# Side-chain swaps in a nanobody against a bacterial nucleotidyltransferase domain

A binder at this site must cover nonpolar patches on helices and a neighboring strand while accommodating the charged side chains around them. The target is a bacterial polymerase beta nucleotidyltransferase domain-containing protein, and the binder is a 118-residue nanobody. All structures and binding changes described here are computed, not measured in the laboratory.

Target sequence: MIEKRFLKENKIDKEAKARLTEIITNYLLEREDIIFAYLHGSFMEDNGFRDIDIALFMKEPVEELKTESDLSCDLREKTGYPVEVRIINRASVAFQMAILRKGSVLLSRSEDMRTDFIEKVGRKYREYVHFRNIVMSV

Starting nanobody: EVQLVESGGGLVQPGGSLRLSCAASGFTLRDYWMSWVRQAPGKGLEWIGRIIFLDLVIYNPSLKSLVTISRDNSKNTLYLQMNSLRAEDTATYYCARLSRRNREMDYWGQGTTVTVSS

Here is the predicted structure of the unmutated complex.
């Protein structure tokens, strides 16, 4: 495995980023089992990026590794850049919170389900932080 | 209720500049993708451009050098700056909100009319 610090950084202008975002969003909209999707990671910043990070919340995720691999491969072909697709239904609370705080929603077929997810993650994250604070204060 | 109100239209001479505003109410502008569209008299709709997250903008290539889309999230207002106006830019200009569900335009303003005439 090539270490990420040796991977090529990509620098593209803002218009190109917007076009890539549109390509990705149109592709994801073709799948009705994607309930909502976020774009996150270094692509969201003004700096260069190594890959395009996408988080999916799916209706009934099955064969998650295969789905992540297939979608990442298809999007690499369509965008010309490395794409990392992650299904977040059961990801760690820390990862989920990072996406919600720093990511941008690409699509949402159900705002009710997205809002429920946000609230659930927020509650779980506060519980995690609270527990650590209690342990640290002893 | 969602409302979009365009303003800033009027009569302008060829070669002039004009900035249109689109005041949004009933939703937070920064949370949505937005578009500007225009319709010249007797013609179909022409897409001008779209603003998404991080103020990234995609322009109609034929208009790219003449227009700039921006927004001020503190005023919940979208802007269209137009330069080097020509008679062919005479149109009613609309802003529209894009649905998160399918990225189609779900709410439109009533438009503001720009007339370019000497």

Numbering is sequential along each chain and follows no antibody scheme. Each variant is built from and compared with the best design so far, called the reference.

## F53E and N102R

Together, F53E and N102R are predicted to diminish binding greatly. In the reference, F53 of CDR2 lies against target T21, L39, M44 and S104, while N102 of CDR3 only grazes target L29. The variant has no reliable pose. A carboxylate probably suits the largely nonpolar patch poorly, although the swaps are not separated.

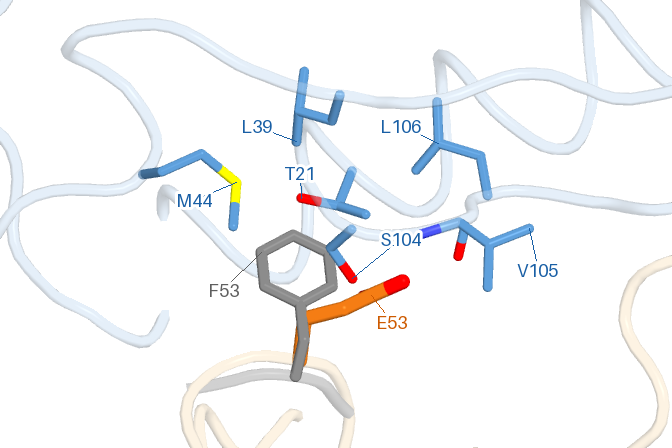
F53E laid onto the reference pose near target T21, L39, M44 and S104, with the old side chain gray, the new one orange and target residues blue. These views use one predicted model apiece and draw its polar contacts as dashes; only those that persist from model to model count as bonds in the text.

## R100L

The CDR3 swap R100L is expected to enhance affinity. The arginine forms a salt bridge with target E111 but also sits near the positive target R114. Leucine keeps the contact with target V105 and the backbone hydrogen bond to S108, and adds packing against S108. Binder D31 now pairs with R114. Relief of repulsion and added packing plausibly outweigh the lost bridge. R100L is carried forward.

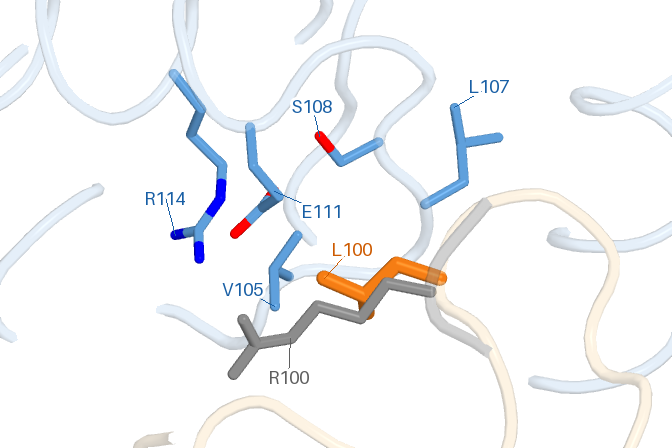
R100L beside target V105, S108, E111 and R114.

## I52M, I58S and R103L

With I52M, I58S and R103L, the nanobody is predicted to bind more tightly. In CDR2, M52 reaches target E22 as well as A18 and T21, and S58 replaces nonpolar contacts with a hydrogen bond to E22. In CDR3, L103 gives up a hydrogen bond to the target L106 backbone and rests on T25 and L29. Each new side chain seems suited to its partners, but none can be credited alone. All three enter the reference.

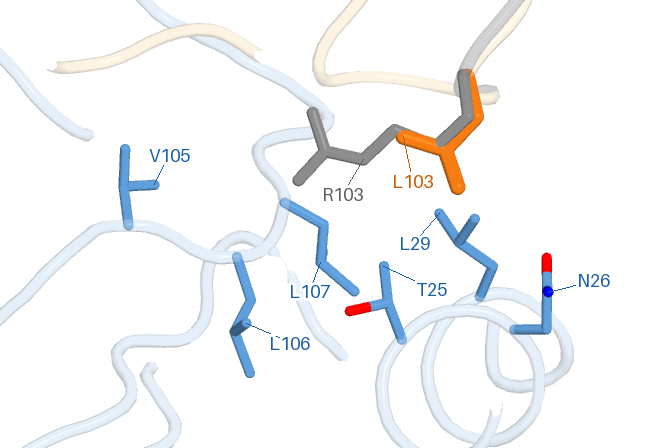
R103L near target T25, L29 and L106.

## F53T, L54M and L100V

The predicted effect of F53T, L54M and L100V is strongly negative. In the reference, binder F53 and L54 share target M44, while binder L100 lies along target V105, L107 and S108. The variant cannot be placed with confidence, so lost nonpolar coverage from the two shorter side chains is only a possible cause.

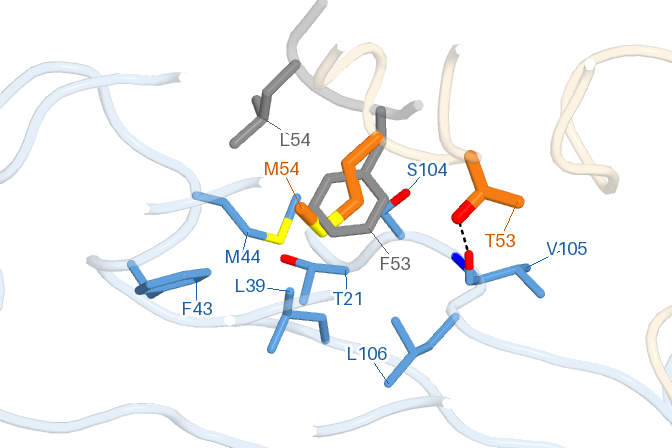
F53T and L54M near target T21, L39, F43 and M44.

## V57E

V57E, in CDR2, is expected to reduce affinity. Valine only skims target A18, and glutamate remains peripheral, near target E15 and A18. Repulsion from E15 is conceivable, but such marginal contacts do not establish a cause.

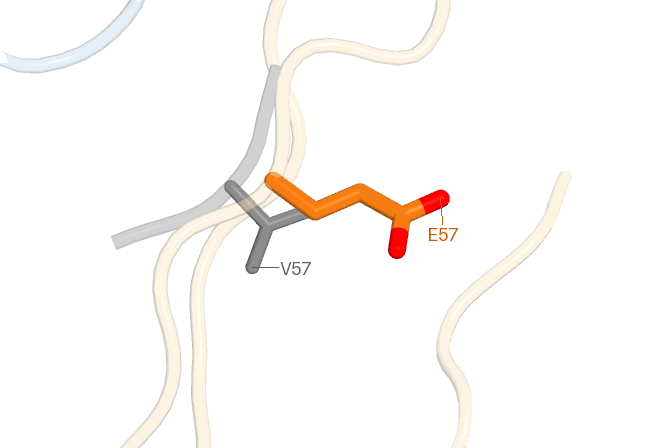
V57E, with no target residue close enough to be drawn.

## L56E, L100F and R101Y

The variant carrying L56E, L100F and R101Y is expected to be a much weaker binder. In the reference, L56 of CDR2 covers target K14, K17 and A18, while L100 and R101 of CDR3 form backbone hydrogen bonds with target S108. No dependable pose emerges. Lost nonpolar packing at position 56 or crowding by the aromatic rings could be responsible.

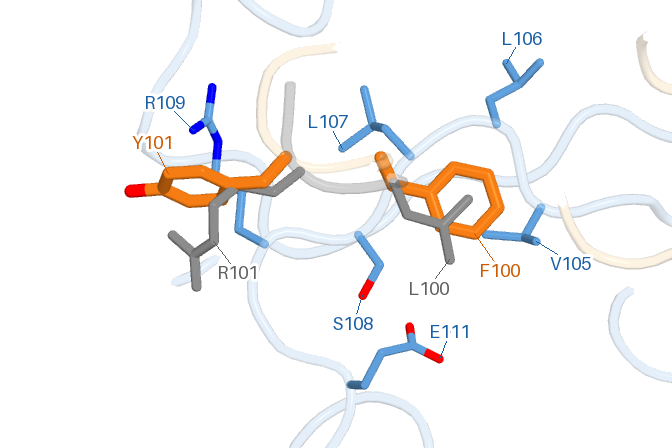
L100F and R101Y laid onto the reference pose near target V105, L107, S108 and R109.

## F53V

F53V alone leaves predicted binding essentially unchanged. Valine retains target S104 and L106 but no longer reaches T21, L39 or M44. The ring's wider coverage therefore appears dispensable when a small nonpolar side chain replaces it. The reference keeps F53.

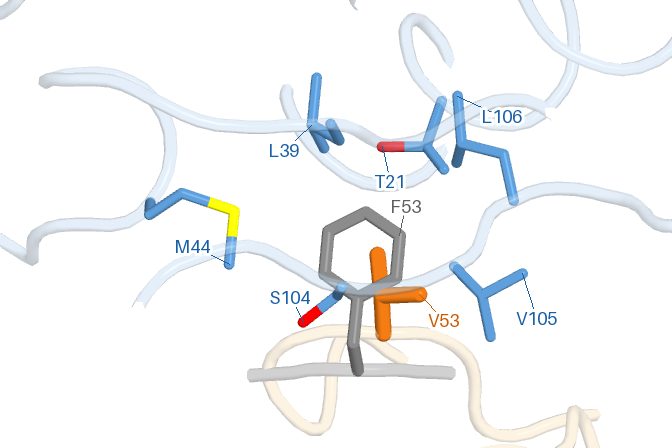
F53V among target T21, L39, M44, S104 and L106.

## F53V and L100R

Combining F53V with L100R is predicted to diminish binding. Binder V53 touches only target S104. The restored arginine regains its bridge to target E111, but loses packing on L107 and S108 and again approaches R114. Because F53V alone is neutral, the loss points to L100R.

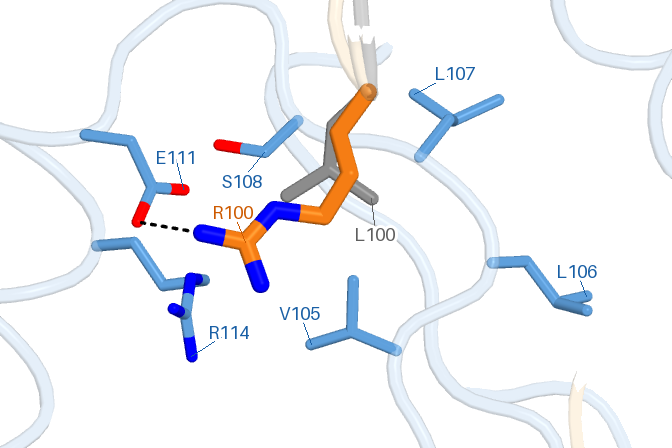
L100R near target L107, S108, E111 and R114.

## D31S and Y32W

The CDR1 swaps D31S and Y32W have a negative predicted effect. Before and after, position 31 only brushes target V105, and position 32 target E111. The contacts do not explain the result.

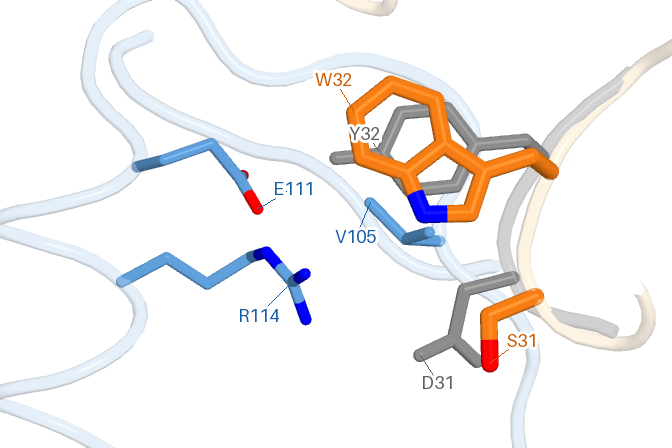
D31S and Y32W near target V105, E111 and R114.

## L56V

With L56V, the nanobody is predicted to bind far more weakly. Leucine lies against target K14, K17 and A18, where the lysines offer hydrocarbon stems as well as charges. Valine is shorter and branches nearer the backbone, so it may fail to span this surface, though the variant yields no trustworthy pose to confirm this.

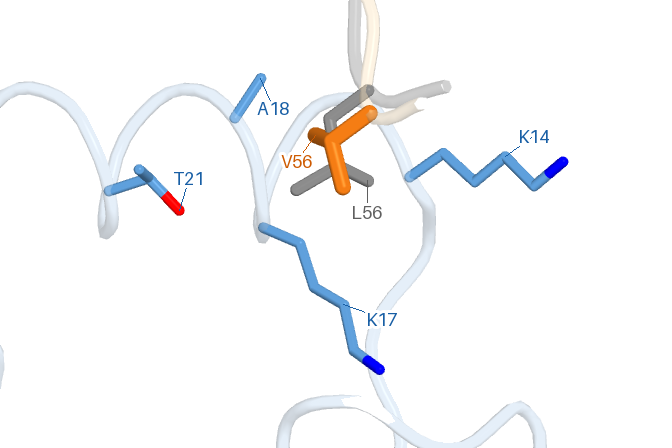
L56V beside target K14, K17, A18 and T21.

## L54M and L100S

The pair L54M and L100S is expected to reduce affinity sharply. Binder M54 still touches target M44. Binder S100 keeps the backbone hydrogen bond to target S108 but loses the packing on V105, L107 and S108. That loss is the likelier cause, although neither swap is isolated.

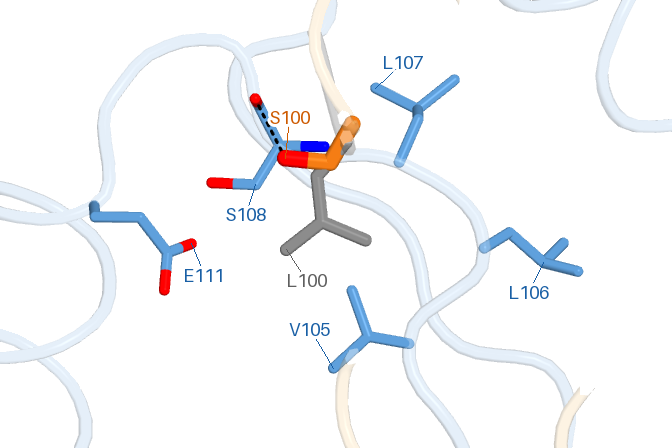
L100S beside target V105, L107 and S108.

## R101A

R101A is predicted to boost binding. The arginine rests on target R109 and hydrogen-bonds to its backbone. Alanine gives up both interactions but preserves the backbone bond to target S108. Removing a flexible, positive side chain beside another arginine may more than repay the lost contacts. R101A joins the reference.

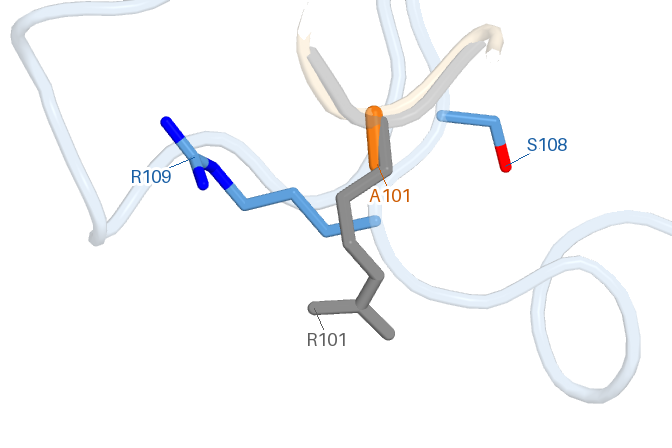
R101A beside target S108 and R109.

## S58T and N102I

A variant with S58T and N102I is expected to be a weaker binder. Threonine maintains the hydrogen bond to target E22, and position 102 still hardly reaches target L29. However, binder A101 loses its backbone bond to target S108. The branched isoleucine next to it may shift CDR3, but either swap could contribute.

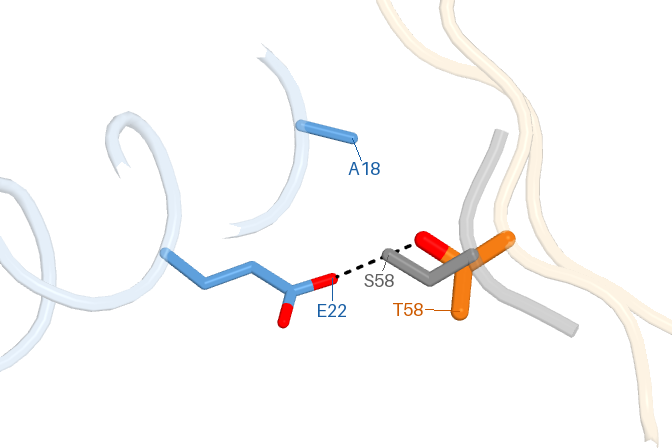
S58T near target A18 and E22.

## W33Y

For the CDR1 swap W33Y, the predicted effect is large and negative. Tryptophan covers T21, E22 and T25 on the target helix. Tyrosine instead hydrogen-bonds to target T25 and the L106 backbone, and binder L103 loses its contact with T25. These new bonds, and others from binder R30 and Y32, apparently cannot replace the broad indole surface.

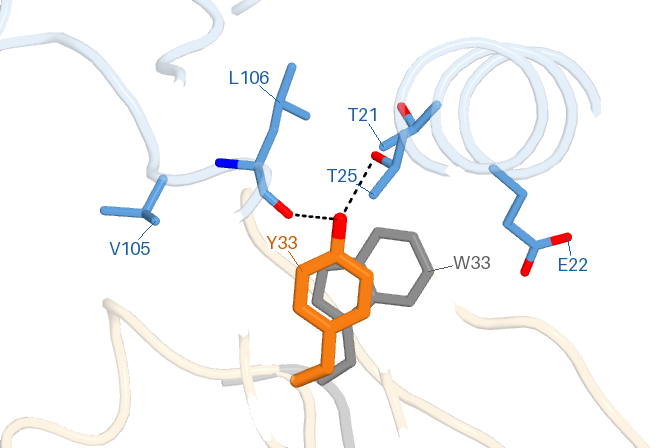
W33Y near target T21, E22, T25 and L106.

## M52L and F53V

Together, M52L and F53V are expected to enhance affinity. Binder L52 keeps methionine's contacts with target A18, T21 and E22, while binder V53 touches only target S104. Binder D31 gains packing on target V105 and a salt bridge to R114. The earlier neutrality of F53V suggests a benefit from the less flexible leucine or from the combination, but M52L is not tested alone. Both swaps are kept.

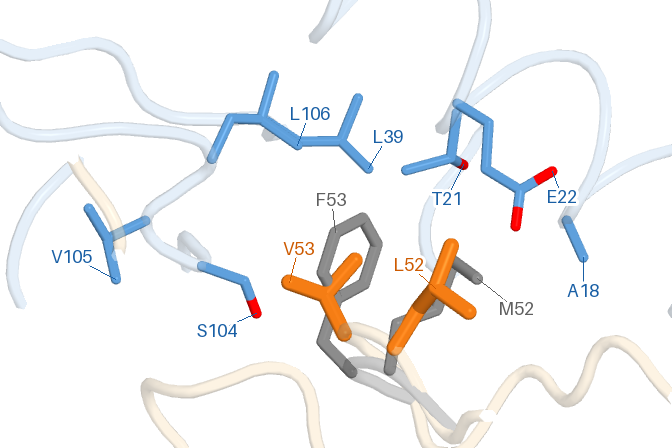
M52L and F53V near target A18, T21, E22 and S104.

## The resulting design

The best design carries M52L, F53V, I58S, R100L, R101A and R103L, with position 52 having begun as isoleucine. It is predicted to bind far more tightly than the starting nanobody, and its interface is modelled with confidence.

Final sequence: EVQLVESGGGLVQPGGSLRLSCAASGFTLRDYWMSWVRQAPGKGLEWIGRILVLDLVSYNPSLKSLVTISRDNSKNTLYLQMNSLRAEDTATYYCARLSLANLEMDYWGQGTTVTVSS

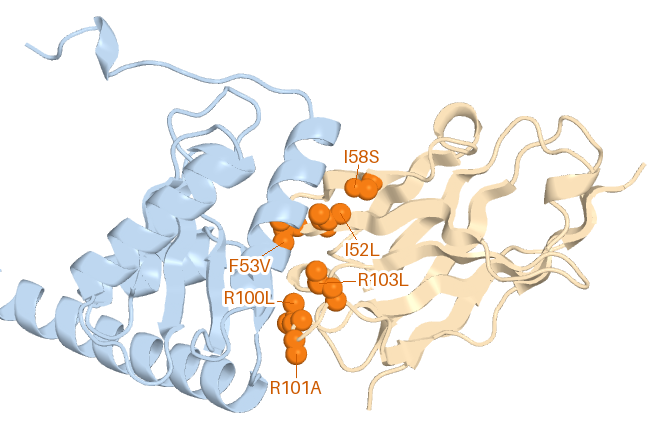
The final complex, with the target pale blue, the binder pale orange and side chains that differ from the start as orange spheres.

## What the predictions favor

Along the target helix, the predictions favor broad nonpolar coverage, most clearly from binder W33 and L56, supported by leucines at 52 and 103. Position 53 accepts phenylalanine or valine. Polar groups serve the helix's acidic residues: binder R50 and S58 meet target E22, and binder K64 meets target E15.

Along the target strand, they favor leucine at binder position 100 and alanine at 101, both making backbone hydrogen bonds to target S108, with binder D31 pairing with nearby target R114.

They disfavor arginine at 100 or 101, close to the target's own arginines, and the smaller replacements tried at 33 and 56, however conservative these look. Polar residues at 53 and short ones at 100 also warrant caution, although that evidence comes only from combined swaps.